# Shaping a minibinder for the repressor NsrR

A phenylalanine sits amid alanine, valine, isoleucine and leucine side chains on a helix of the target, the HTH-type transcriptional repressor NsrR from Acetobacteraceae. A helical minibinder of 70 residues is modelled against this patch and its surroundings. All structures and binding outcomes here are computed, not measured.

Target sequence: MHLNLRTDYAFRVMIHLARHGYTQNRMTVPHIAERHNISHNHLVKIVNDLCHHGLLVGTRGRNGGVSLARSPKDINVGHVIRLMETEGEVMTGCAPLQGRPCILADACRLRHLTREATDAFMVILNSMSLQDLLS

Starting binder: MIEKIKREFEERGLSEELLIGALALFLYWFGKDNPHFKKYLAKLADEDEELFERAYRLAEEFEEEEEAAQ

A model of the two together, with the target as the first chain:
């Protein structure tokens, strides 16, 4: 699996809130971190990123909680992935990573699938909502 | 669900071959057993088993080519 850890944790948080959080107005970061075995410090970074991008709404201060900024049916999966993944690795095909040639660029089939396949891949992701993952 | 994706591909002029390639990239990049997408992928596969069999085979080829390039 090539999905980075940030993206995986982002989906854990968002799916958790979609299933449990809207029966209450908000859920706390310590509770979510404990339930999903994510370090508190790591989860704070993920939540801050999601709030920055308008996917979560949170309150600052003691006992602050988080909630989804909009209904799960209105949260686009492709949008979440684009925000949490490095743009060059997924959205534009096999771009060099940190000045190195992409190892996948030498794979014959992957080279033939670069731009068109990436665009088509994003069509699939952009057709999915967070609600679709809850079923 | 798969019909919505097929309509999106038709509206954009994207071929069925590209749809299979895109599904194969999905399977390769996330893994077929990814816990966030597993149920969604299973539902799509049930709606068009032949399409997904072709995508699974192609994803396996991506993995084999990646290993051979080492």
């Amino acid at each position: 699996m090539h999905l980075n850890l940030r993206t995986d944790y982002a989906f854990r948080v968002m799916i958790h809130l979609a299933r449990h959080g809207y029966t209450q107005n908000r859920m706390t970061v310590p509770h979510i971190a404990e339930r999903h075995n994510i370090s508190h410090n790591h989860l704070v970074k993920i939540v801050n990123d999601l709030c920055h991008h308008g996917l979560l709404v949170g309150t600052r201060g003691r006992n602050g909680g988080v909630s989804l900024a909009r209904s799960p049916k209105d949260i686009n999966v492709g949008h979440v992935i684009r925000l949490m993944e490095t743009e060059g690795e997924v959205m534009t095909g096999c771009a060099p990573l940190q000045g190195r040639p992409c190892i996948l660029a030498d794979a014959c089939r992957l080279r033939h699938l670069t731009r068109e396949a990436t665009d088509a891949f994003m069509v699939i992701l952009n057709s999915m909502s967070l609600q679709d993952l809850l079923s | 669900m798969i019909e919505k994706i097929k309509r999106e591909f038709e509206e954009r002029g994207l071929s069925e071959e590209l749809l299979i390639g895109a599904l194969a990239l999905f399977l390769y990049w996330f893994g077929k057993d990814n816990p966030h997408f597993k149920k969604y992928l299973a539902k799509l596969a049930d709606e068009d088993e032949e399409l997904f069999e072709r995508a699974y085979r192609l994803a396996e080829e991506f993995e084999e080519e990646e290993e051979a390039a080492q």

Each step makes one or more replacements in the working design, meaning the best binder so far.

## Step 1: F26M

What does F26M do to the predicted strength of the complex?

Result: It strengthens it, and M26 is kept. On binder helix 2, phenylalanine touches target F121, I124, L125 and M128. Methionine retains only F121 and I124, while binder W29 gains target L3. A flexible hydrophobic chain may fit here more comfortably than a rigid ring.

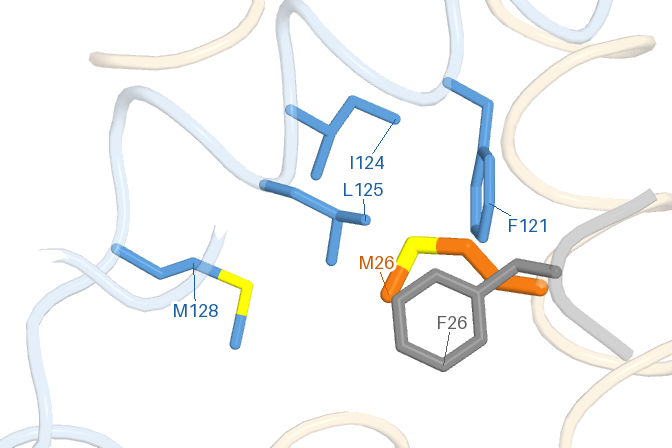
F26M beside target F121, I124, L125 and M128, with the old side chain gray, the new one orange and target residues blue. Dashes in these pictures mark polar contacts in a single prediction; some don't hold up in repeat predictions, and the text doesn't count them.

## Step 2: W29E+Y40F

Is W29E+Y40F predicted to bind less well than the working design?

Result: No, comparable binding is predicted, and neither is kept. Glutamate gives up target L3, F121 and a hydrogen bond to H2, reaching I103 but approaching the negative D106. Binder F40 adds target L133, so losses and gains may cancel.

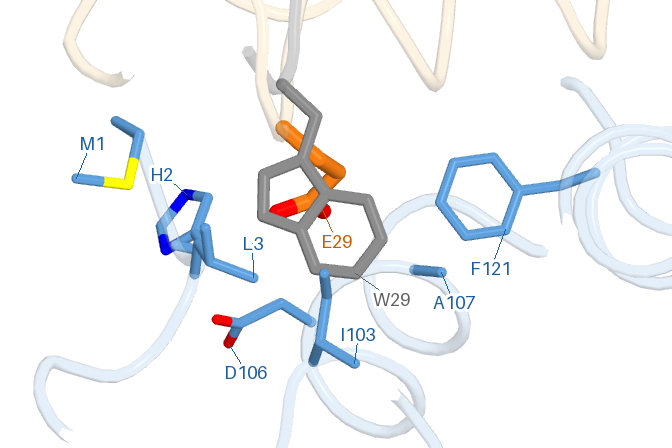
W29E with target H2, L3, I103, D106 and F121.

## Step 3: R12Q

How would you characterise the impact of R12Q on the bound state?

Result: Its predicted stability is essentially unaltered, so arginine stays. Either side chain rests against target V123 from binder helix 1, suggesting that the charge matters little.

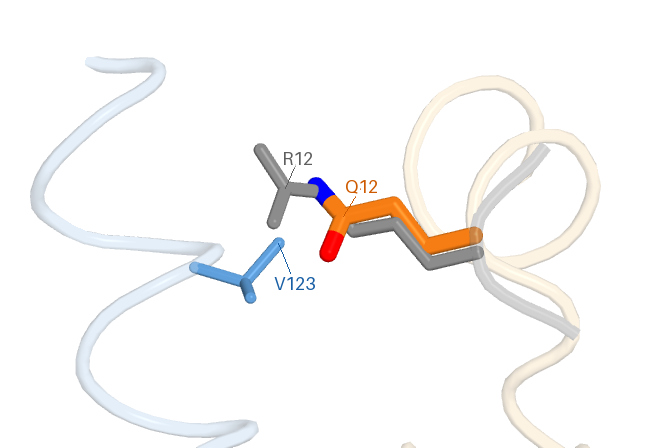
R12Q beside target V123.

## Step 4: R12H+H36R+Y40T

I only have budget for improved binders. Does R12H+H36R+Y40T qualify?

Result: It doesn't; predicted binding falls sharply, and the variant cannot be placed reliably. In the working design, H36 on helix 3 hydrogen-bonds to target D8, and binder Y40 covers target M128 and D132. The new arginine may be repelled by target R12, and threonine may be too short, but no replacement is isolated.

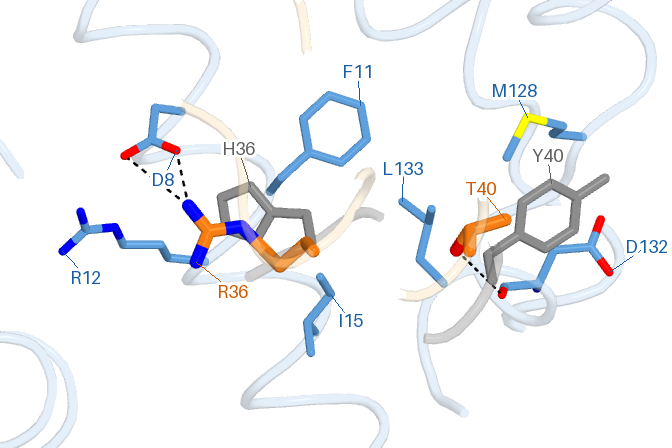
H36R and Y40T with target D8, R12, M128 and D132.

## Step 5: A22Y+M26V

What does A22Y+M26V do to the modelled strength of the complex?

Result: It weakens it greatly, leaving no dependable structure, and is discarded. Binder A22 lies against target A120 and F121, where tyrosine may lack room. Valine may also fall short of methionine's reach to target F121 and I124.

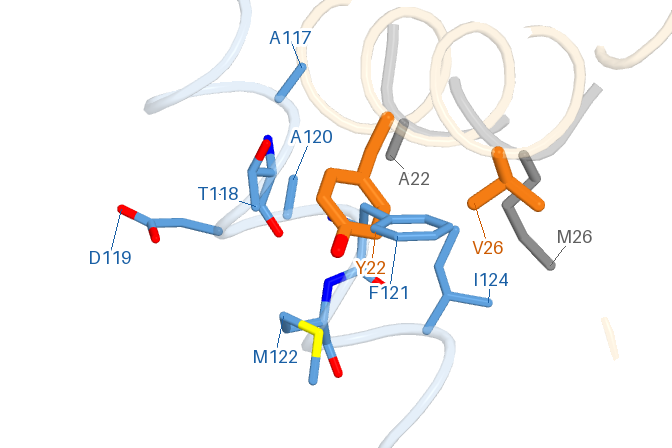
A22Y+M26V laid onto the earlier design's pose, near target A120, F121 and I124.

## Step 6: G21M+A22R+Y40W

Would G21M+A22R+Y40W be expected to bind less well than the working design?

Result: Yes, weaker binding is expected, and the set is dropped. Arginine hydrogen-bonds to the backbone of target A117, tryptophan adds target I124 and L133, and methionine finds no lasting partner. The binder shifts, however: its L25 loses target A117, and its W29 loses target L3 and F121. Added bulk may displace helix 2.

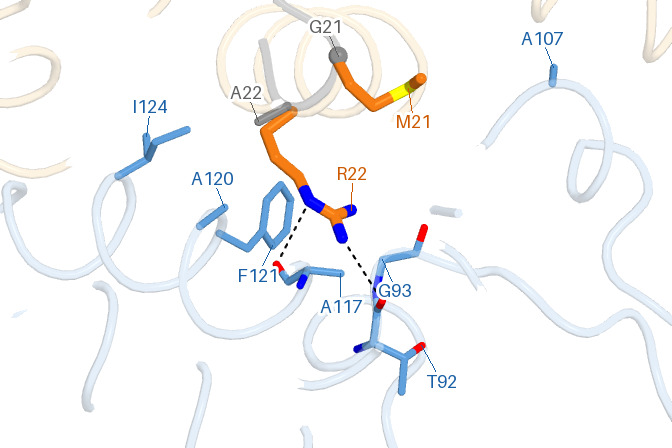
A22R and G21M near target A117, A120 and F121, with the old binder laid onto the new pose.

## Step 7: H36Q

How does H36Q affect the bound state?

Result: Computed stability is about the same, and histidine stays. Glutamine keeps target I15 but exchanges contacts with D8, F11 and R12 for a hydrogen bond to R19. Binder N34 picks up target D8, which may compensate.

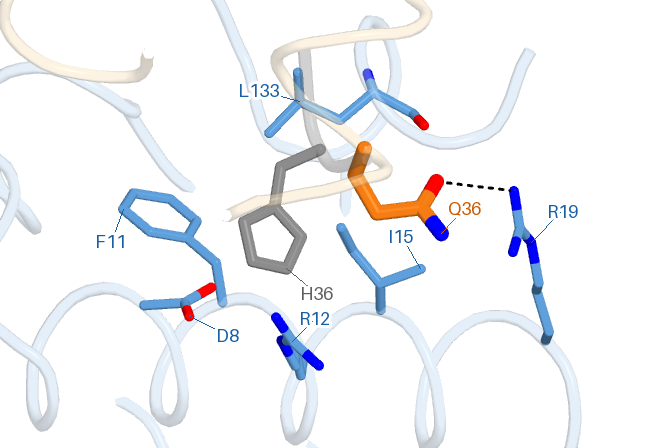
H36Q among target D8, F11, R12, I15 and R19.

## Step 8: K4I

My budget covers only gains in binding. Does K4I qualify?

Result: It doesn't; predicted binding is flat. Lysine on binder helix 1 hydrogen-bonds to the backbone of target S127, whereas isoleucine has no consistent contact. That bond seems dispensable, or is offset by gains elsewhere.

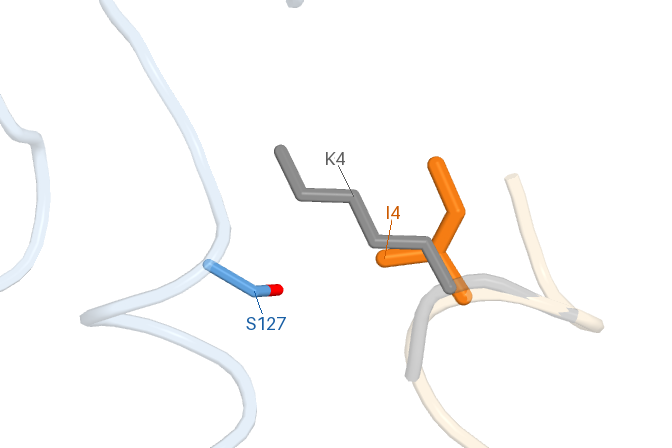
K4I beside target S127.

## Step 9: F37M

What does F37M do to the predicted strength of the complex?

Result: It weakens it, so phenylalanine stays. From binder helix 3, the ring reaches a hydrophobic pocket formed by target F11, V77, M128 and L133. Methionine loses F11 and V77, probably leaving the pocket underfilled.

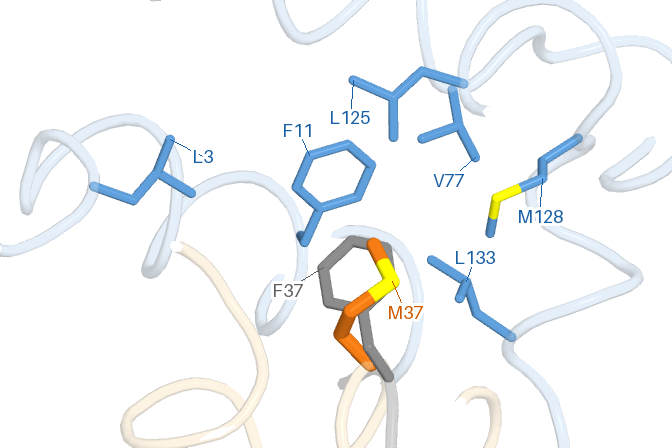
F37M with target F11, V77, M128 and L133.

## Step 10: L23R

Is the L23R variant predicted to bind less well than the working design?

Result: Yes, far weaker binding is predicted, and leucine stays. On binder helix 2 it meets target I124, a nonpolar neighbour that probably suits a charge poorly. The variant has no trustworthy bound structure to confirm this.

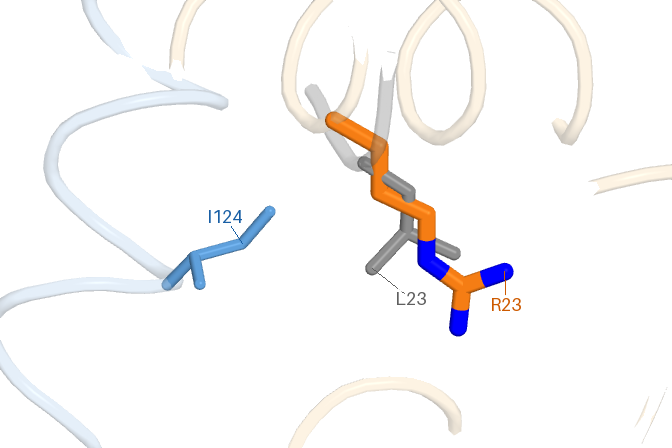
L23R beside target I124.

## Step 11: W29L+D33I

How would you characterise the impact of W29L+D33I on the bound state?

Result: The modelled bound state is greatly stabilised, and both join the working design. Late in binder helix 2, leucine keeps target F121 and trades H2 and L3 for M1 and M91. Aspartate has no stable contact, whereas isoleucine meets target H2 and D8 and hydrogen-bonds through its backbone to target R12. Added packing and removal of a negative charge near D8 may help, though the replacements cannot be credited separately.

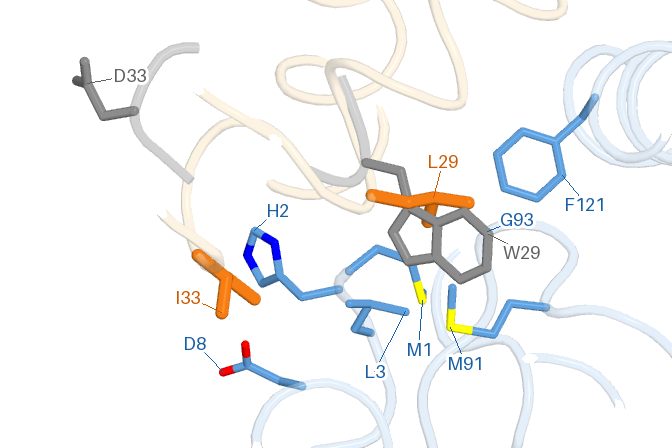
W29L+D33I with target M1, H2, L3, D8, M91 and F121.

## Step 12: F37N+L58Q

I can only afford variants that improve binding. Does F37N+L58Q qualify?

Result: It doesn't; predicted binding drops steeply. Asparagine hydrogen-bonds to the backbone of target L133 but abandons F11, V77 and M128, and the binder shifts. Emptying the pocket is a plausible cause. Position 58, on binder helix 4, holds no target contact either way, though glutamine could disturb the fold.

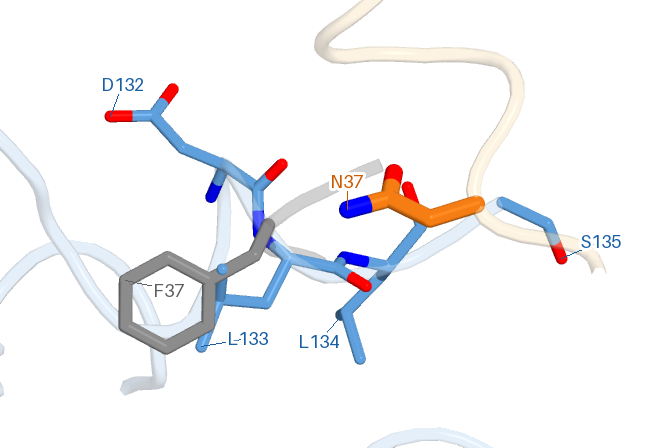
F37N near target D132, L133 and S135, with the old binder laid onto the new pose.

## Step 13: E8H+L23V+K39R

What does E8H+L23V+K39R do to the computed strength of the complex?

Result: It weakens it greatly, and none is kept. Valine only grazes target I124, which leucine contacts firmly, and arginine brings positive charge near target R19. Either could hurt. Binder position 8 stays at the fringe of the interface.

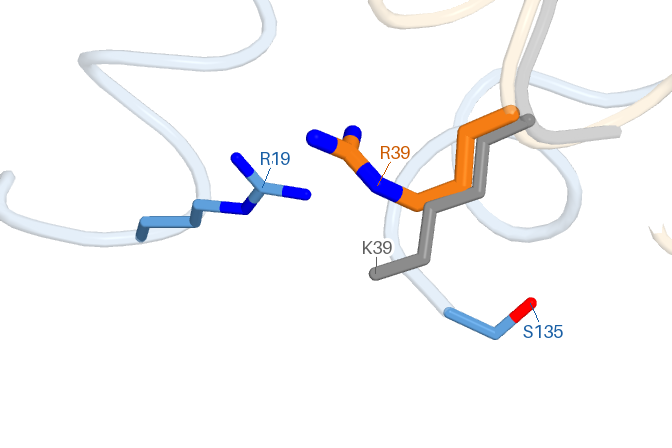
K39R with target R19 and S135.

## Step 14: F9I

Would the F9I variant be expected to bind less well than the working design?

Result: Yes, much weaker binding is expected, so phenylalanine stays. From binder helix 1, its ring spans target A120, V123 and I124. Isoleucine misses I124, suggesting that reach and shape matter alongside hydrophobicity.

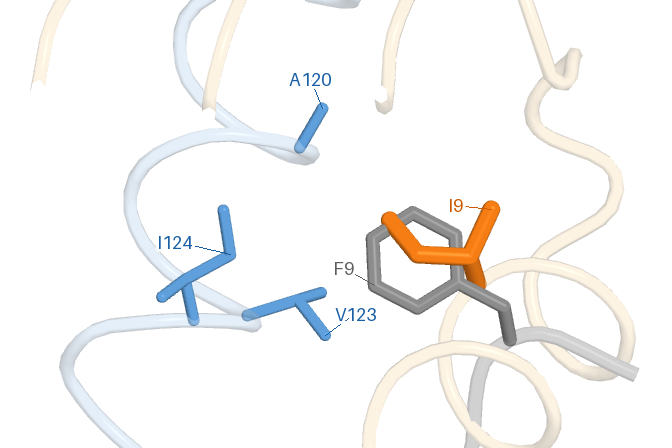
F9I against target A120, V123 and I124.

## Step 15: F37V+K43H

How does F37V+K43H affect the bound state?

Result: It is predicted to be strongly destabilised, with no reliable placement, and both are dropped. Valine is probably too small for the pocket around target F11 and V77, consistent with the other replacements of binder F37. Changing binder K43, which touches target S135, may contribute.

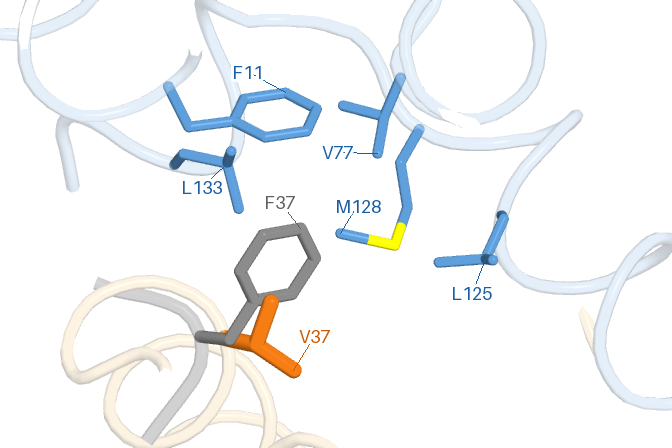
F37V with target F11, V77, M128 and L133.

## Step 16: L14Y+L18R+F30L

I only have budget for improved binders. Does L14Y+L18R+F30L qualify?

Result: It qualifies; predicted binding goes up, and all are kept. Tyrosine in the binder loop settles against target A120, where leucine only skimmed V123. On helix 2, arginine adds a salt bridge to target E116, while binder L30 keeps target L3, F121 and L125 but loses I81. The charge pair is a plausible source of the gain, but is not tested alone.

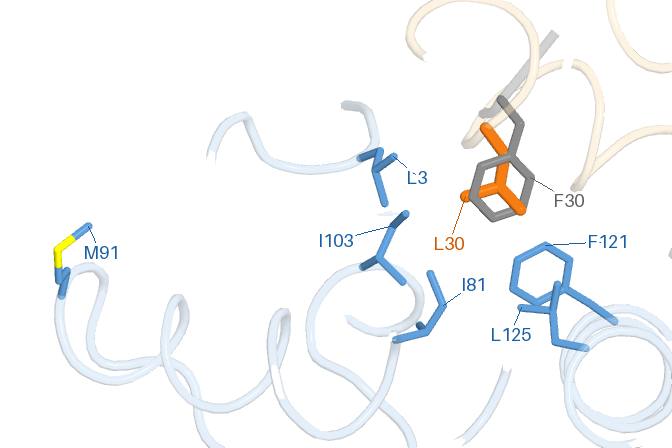
F30L among target L3, I81, F121 and L125.

## Step 17: R18L+N34Y

What does R18L+N34Y do to the predicted strength of the complex?

Result: It weakens it greatly, and neither is kept. Leucine adds target A117 and A120 but forfeits the E116 salt bridge. In the loop after binder helix 2, tyrosine touches target L3 and D8 without asparagine's hydrogen bonds to D8, and binder I33 loses target D8 and R12. Extra packing apparently cannot repay these losses.

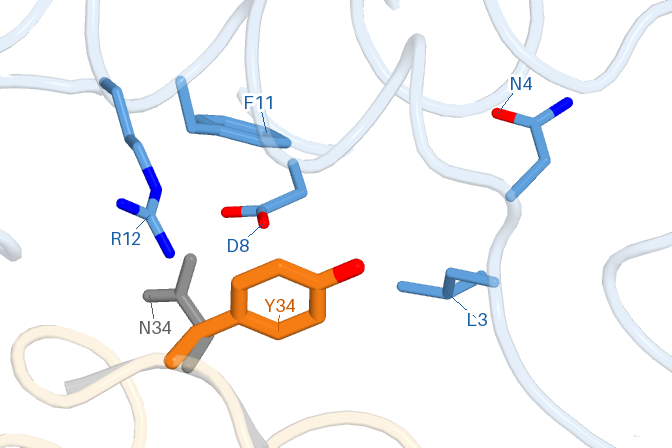
N34Y with target L3, D8 and R12.

## Which design comes out best?

The working design from step 16 carries L14Y+L18R+F26M+W29L+F30L+D33I and is predicted to bind far better than the start.

Final binder: MIEKIKREFEERGYSEERLIGALALMLYLLGKINPHFKKYLAKLADEDEELFERAYRLAEEFEEEEEAAQ

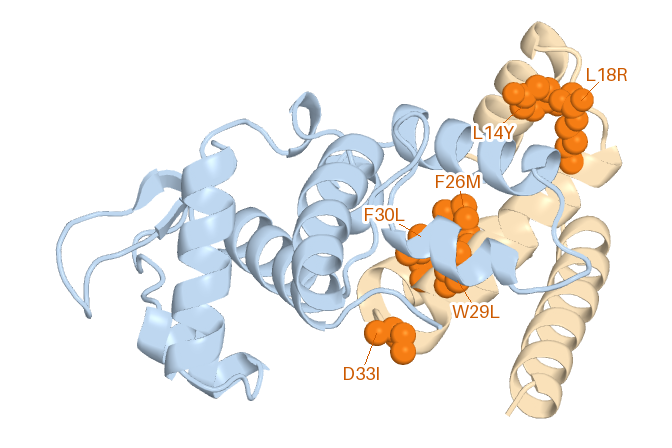
The final complex, with the target pale blue, the binder pale orange and side chains that differ from the start as orange spheres.

## What does this target want from a binder?

The predictions favor a hydrophobic face over target A120, F121, I124 and L125. On the binder, that means phenylalanine at 9, flexible methionine at 26, leucine at 23 and probably a small residue at 22. Aliphatic side chains at 29, 30 and 33 and tyrosine at 14 are supported only in combination. Binder F37 is the preferred occupant of the pocket at target F11 and V77.

Around this face, the predictions appear to favor matched polar partners: binder R18 with target E116, and binder N34 with target D8. Binder positions 4, 12 and 36 each tolerate a single replacement without gain.

The predictions disfavor giving up the rings at binder 9 or 37 and placing arginine at 23. Less certainly, they warn against bulk at 22 and arginine facing target R19.